# Side-chain replacements in an antibody Fv modelled against a clostridial protein

The target was the large polyvalent protein associated domain-containing protein from Clostridia.

Target sequence, possibly a single domain of the protein: MKIKNSQIVNFINGVMNLKEKKLPIKLGYAITRNIKIMDPVATSYEEERYKILGKYAEKDDSGKFKVEDGSYIISDISGYEREMEELLEIENEMQLHTVTFDEIEKCDLEQFDALSVQDITLLDMMLE

Starting Fv, with heavy (HC) and light (LC) chains each numbered sequentially: VH: QVQLVQSGAEVKKPGASVKVSCKASGYTSALSFTNWMRQAPGQGLEWMGWIYPFQGQITYADKFQGRVTFTLDTSISTAYMELSRLRSDDTAVYYCARDYLWDPEDVYWGQGTLVTVSS VL: DVVMTQSPLSLPVTLGQPASISCRSSQSLVNIVGEDDLHWYLQKPGQSPQLLIYLASKRESGVPDRFSGSGSGTDFTLKISRVEAEDVGVYYCMQDLSLPYTFGQGTKLEIK

All structures were predicted, and each effect came from comparing modelled interfaces rather than from measurement.

## Candidate 1

The starting Fv was the template for HC Y52->F / LC I32->F. HC Y52 had only grazed target I12 and M16, while LC I32 lay against target L23 and G28. The pair was predicted to stabilize the complex, and the candidate became the template.

HC F52 settled against target M16. LC F32 kept the isoleucine's contacts, added target K19, and formed backbone hydrogen bonds with target K19 and L23. Nearby, LC D37 gained a salt bridge to target K19. Better nonpolar packing at either site may explain the gain.

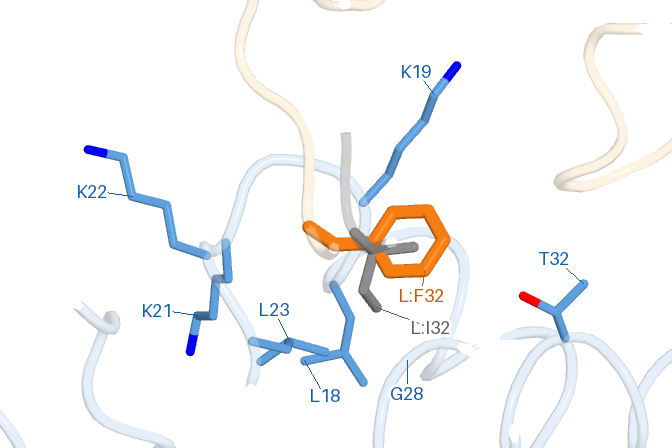
LC I32->F, with the old side chain in gray, the new in orange, and target residues including K19, L23 and G28 in blue. Each close-up shows one of several predicted models, with close polar atoms joined by dashes; the discussion ignores those that don't recur across predictions.

## Candidate 2

In HC L31->F / LC D96->A, the leucine had contacted target I12, D39 and A42, and the aspartate's backbone had hydrogen-bonded to target K19. Predicted stability was essentially unchanged, so the template was kept.

HC F31 reached further, to target I35 and M38, without evident benefit. LC A96 preserved the bond to target K19, as expected of a main-chain interaction.

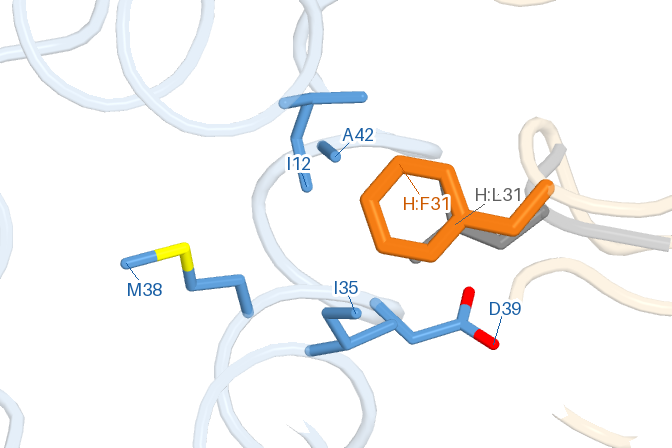
HC L31->F among target I12, I35, M38, D39 and A42.

## Candidate 3

LC V33->L / LC S98->G altered a valine resting on target G28 and a serine hydrogen-bonded to target E20. The replacements were predicted neither to stabilize nor to destabilize the complex and were not retained.

LC L33 found no partner beyond target G28, and LC G98 lost the hydrogen bond. That bond may have been worth little, as is common where water competes for polar groups.

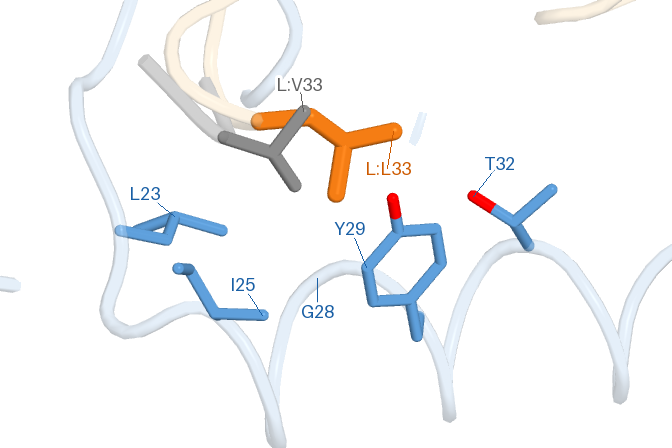
LC V33->L near target G28, Y29 and T32.

## Candidate 4

Next came HC Q55->E / HC L101->M. The glutamine had touched target V9 and bonded through its backbone to target E46, and the leucine had rested on target I35. This candidate was predicted to stabilize the complex and was adopted as the template.

HC E55 added packing and a hydrogen bond with target Y45 and a salt bridge to target R49, despite lying near the negative charge of target E46. HC M101 spanned target I12 and I35. The new polar contacts and methionine's flexible reach were both plausible contributors.

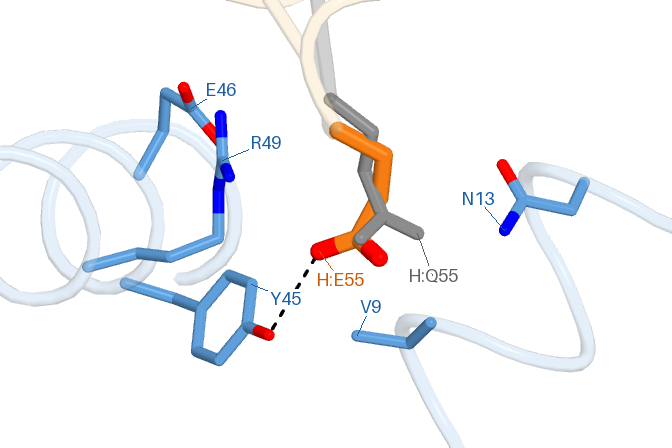
HC Q55->E with target V9, Y45, E46 and R49.

## Candidate 5

HC Y100->K / LC V33->T replaced a tyrosine that lay against target K36 and D39, hydrogen-bonding to the latter, and the valine beside target G28. The predicted effect was neutral, and the template stood.

HC K100 made no persistent contact, but HC W102 took over the interactions with target K36 and D39, which may have offset the loss. LC T33, similar in shape to valine, still met target G28.

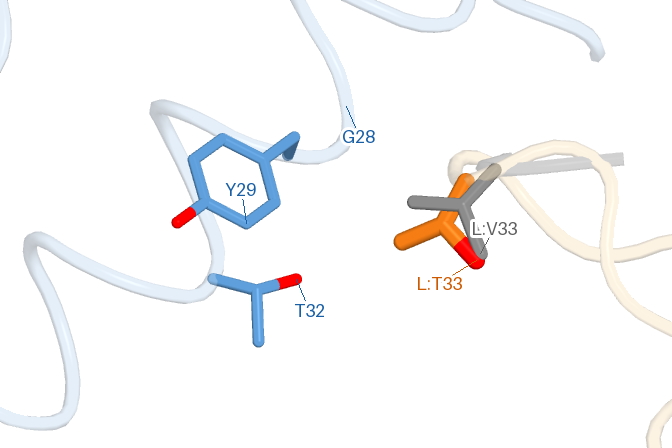
LC V33->T beside target G28, Y29 and T32.

## Candidate 6

This candidate combined HC L31->Y / LC D96->E / LC S98->F. The leucine had sat among target I12, D39 and A42, while the LC residues had hydrogen-bonded to target K19 and E20, respectively. The set was predicted to destabilize the complex strongly and was discarded.

HC Y31 bonded to the backbone of target I35 and D39, LC E96 kept its backbone bond, and LC F98 leaned on target E20. Since phenylalanine had been tolerated at HC 31 and glycine at LC 98, the cost may have come from accommodating the extra hydroxyl or from placing a bulky ring against a carboxylate.

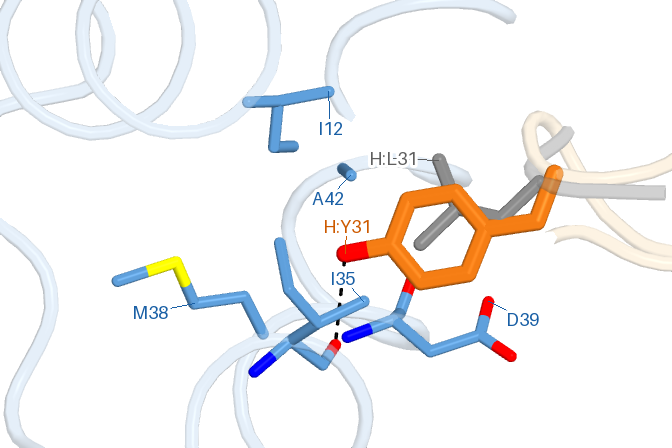
HC L31->Y with target I12, I35, D39 and A42.

## Candidate 7

HC E55->R / LC L97->I changed the glutamate engaged with target V9, Y45, E46 and R49, and a leucine lying across target K19 and E20. The prediction was a less stable complex, so the template remained.

HC R55 touched target V9 and N13 but lost Y45 and R49, and LC I97 no longer reached target K19. Repulsion between the arginines was a likely factor, although the lost LC packing could also have mattered.

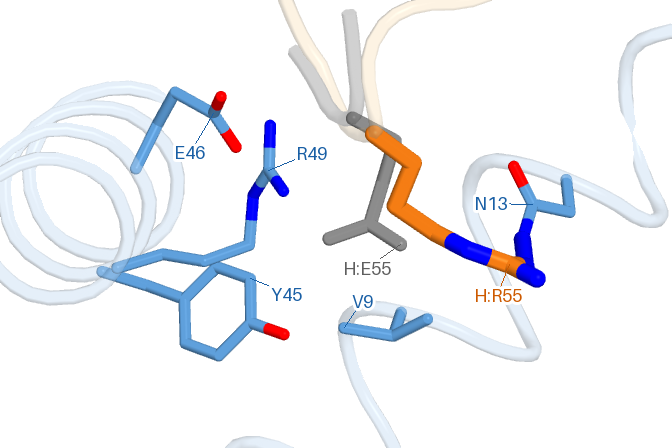
HC E55->R near target V9, N13, Y45 and R49.

## Candidate 8

In HC S29->N / HC Q57->W / LC V30->N, the serine had hydrogen-bonded to target D39 and the glutamine to target N13, whereas the valine had no regular partner. A large destabilization was predicted, and none was carried forward.

Both new HC residues kept those bonds and added packing, and LC N30 merely brushed target K22. HC W102 lost target M16 and LC F32 lost target T32, but the contacts did not account for so large an effect.

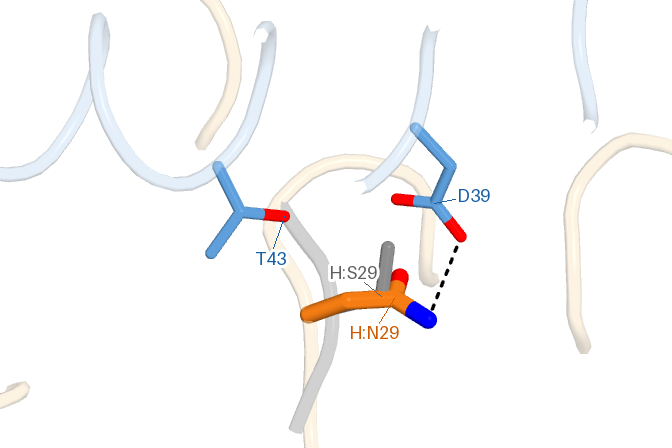
HC S29->N beside target D39 and T43.

## Candidate 9

HC G56->W / HC Q57->H / HC M101->Y involved a glycine at the fringe of target E46 and R49, the glutamine bonded to target N13, and the methionine on target I12 and I35. Together they were predicted to destabilize the complex and were set aside.

HC W56 gained packing and a hydrogen bond with target Y72, and HC H57 held target N13. HC Y101, however, left both isoleucines for target K19, and LC F32 lost its backbone bond to that lysine. Vacating the hydrophobic patch may have outweighed the additions.

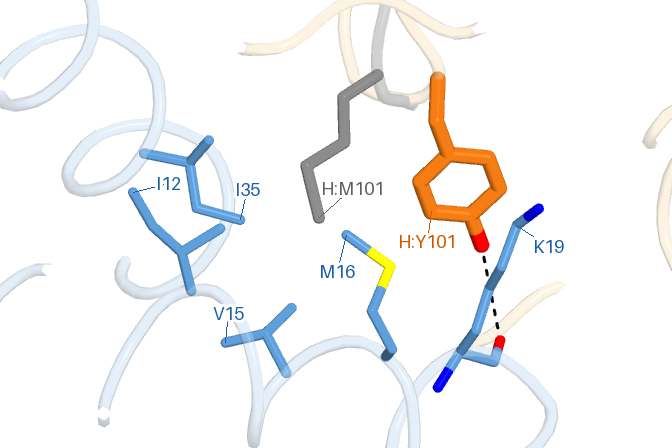
HC M101->Y among target I12, M16, K19 and I35.

## Candidate 10

Two rings were exchanged in HC F54->Y / LC F32->H. HC F54 had covered target V9, I12, A42 and Y45, and LC F32 had contacted target K19, L23, G28, I31 and T32. The modelled complex was about as stable as the template, which was kept.

HC Y54 retained its packing and bonded to the backbone of target V9. LC H32 gave up target I31 but hydrogen-bonded to target T32. Polar gains perhaps balanced the reduced packing.

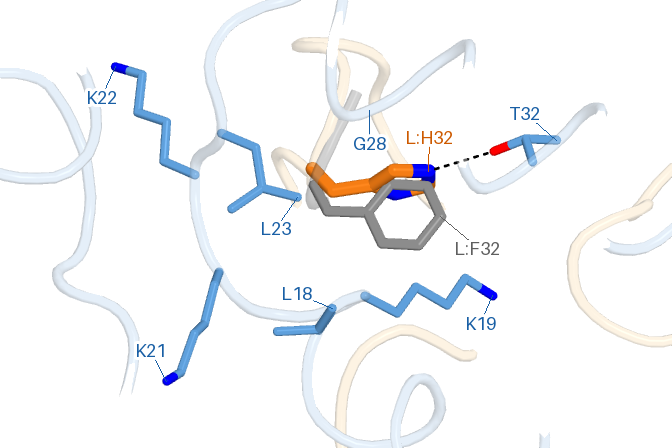
LC F32->H with target K19, L23, G28 and T32.

## Candidate 11

HC L31->N / HC M101->V / LC F32->Y altered two HC residues adjoining target I12 and the LC residue whose backbone bonded to target K19, K21 and L23. The combination was predicted to destabilize the complex severely and was dropped.

HC N31 retained only target I12, and HC V101 had no lasting contact. LC Y32 bonded to target T32 but lost its backbone bonds. Shorter HC side chains probably left nonpolar surface uncovered, though no single cause was isolated.

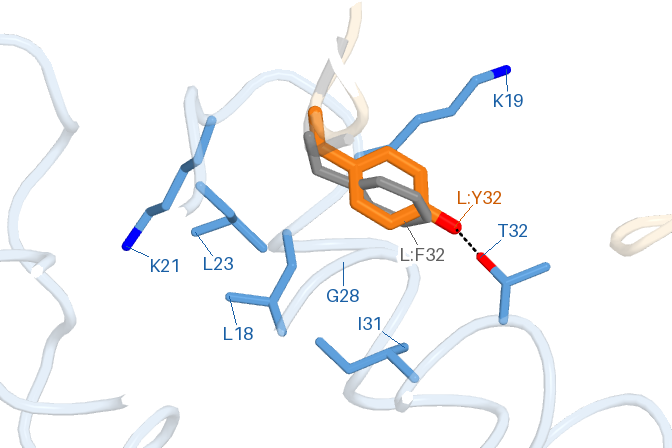
LC F32->Y with target K19, K21, L23 and T32.

## Candidate 12

HC F54->L / HC E55->N replaced the ring over target V9, I12, A42 and Y45 and the glutamate paired with target R49. Little change in stability was predicted, and the template stayed.

HC L54 preserved most of the packing, while HC N55 hydrogen-bonded to target Y45 and R49. This suggested that a neutral polar group could stand in for the salt bridge.

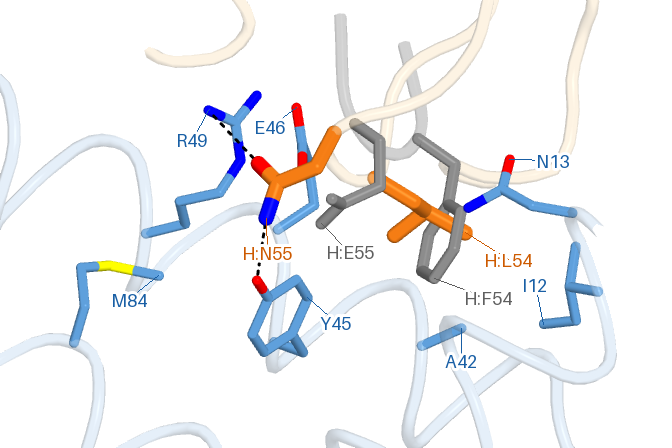
HC F54->L / HC E55->N with target I12, Y45, E46 and R49.

## Candidate 13

In HC E55->T / HC W102->L, the glutamate had engaged target Y45 and R49, and the tryptophan had stretched over target V15, M16, K19 and I35. This pair was predicted to destabilize the complex and was not adopted.

HC T55 made only glancing contacts, and HC L102 lost target V15. Target M16 also lost HC W50 and HC F52. Either smaller side chain may have lacked the necessary reach.

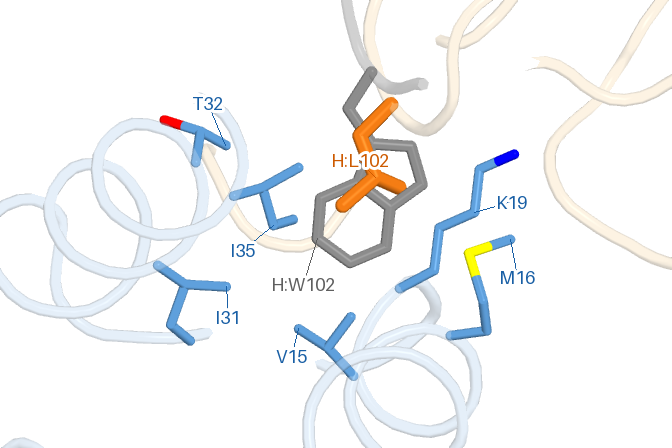
HC W102->L among target V15, M16, K19 and I35.

## Candidate 14

HC L31->W / LC V33->F / LC L97->A changed the leucine on target I12, D39 and A42, the valine on target G28, and the leucine on target K19 and E20. The complex was predicted to be far less stable, leaving the template in place.

HC W31 shifted from target D39 and A42 toward V15 and I35, and HC Y100 lost its bond to target D39. LC F33 still met only target G28, and LC A97 fell out of contact. An oversized indole and the lost LC packing were both possible causes.

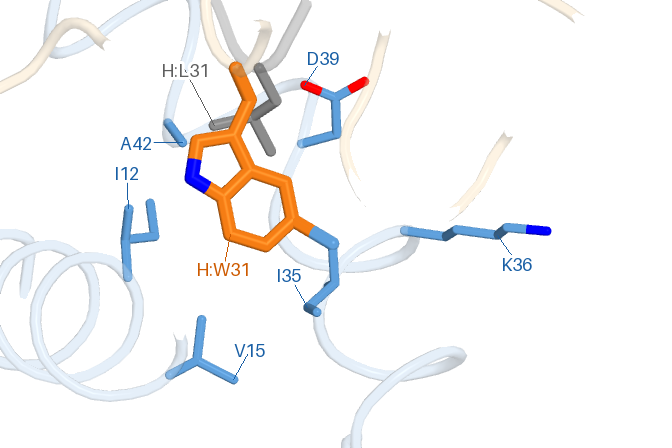
HC L31->W with target I12, V15, I35 and D39.

## Candidate 15

In HC P53->R / HC F54->L / HC Q57->K, the proline had skimmed target E46 and R49, the phenylalanine had covered target V9, I12, A42 and Y45, and the glutamine had bonded to target N13. The replacements were predicted to stabilize the complex, giving a new template.

HC L54 lay against target V9, I12 and Y45. HC R53 only loosely approached target T43, E46 and E47, and HC K57 lost the bond to target N13. Framework residues HC D73 and HC T74 gained hydrogen bonds to target Y50. A small shift in docking, or attraction between the arginine and the glutamates, may have helped, but the replaced residues' own contacts did not explain the gain.

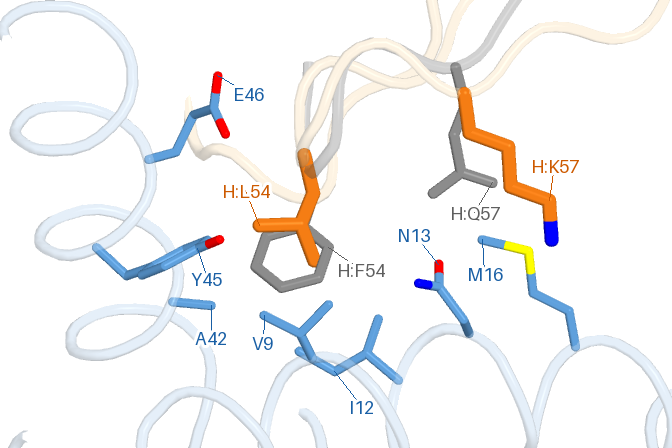
HC F54->L / HC Q57->K with target V9, I12, N13 and Y45.

## The resulting design and the target's preferences

Candidate 15 was the best design overall: VH: QVQLVQSGAEVKKPGASVKVSCKASGYTSALSFTNWMRQAPGQGLEWMGWIFRLEGKITYADKFQGRVTFTLDTSISTAYMELSRLRSDDTAVYYCARDYMWDPEDVYWGQGTLVTVSS VL: DVVMTQSPLSLPVTLGQPASISCRSSQSLVNFVGEDDLHWYLQKPGQSPQLLIYLASKRESGVPDRFSGSGSGTDFTLKISRVEAEDVGVYYCMQDLSLPYTFGQGTKLEIK

It carried HC Y52->F / HC P53->R / HC F54->L / HC Q55->E / HC Q57->K / HC L101->M / LC I32->F, which together were predicted to stabilize the complex greatly relative to the start.

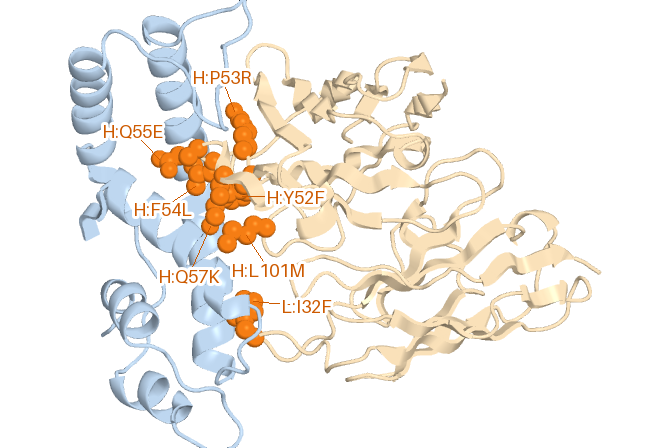
The final complex, with the target in pale blue, the binder in pale orange, and side chains differing from the start as orange spheres.

The predictions favored hydrophobic coverage of target V9, I12, V15, M16 and I35, supplied by HC L31, F33, F52, L54, M101 and W102. Leucine or phenylalanine suited HC 31, leucine or an aromatic ring suited HC 54, and flexible methionine suited HC 101. At HC 55, they favored a polar group able to engage target Y45 and R49, such as glutamate or asparagine. Around target K19, they favored packing by LC F32 and L97, backbone hydrogen bonds, and the negative charge of LC D37. Hydrogen bonds to target D39, T43 and Y50 completed the modelled interface.

Because replacements were always made in groups, the cautions are inferences. The predictions disfavored candidates with tyrosine, tryptophan or asparagine at HC 31, arginine or threonine at HC 55, valine or tyrosine at HC 101, leucine at HC 102, or reduced packing at LC 97. They also gave no support to adding bulky aromatics at HC 56, HC 57 or LC 98, even where these made new contacts.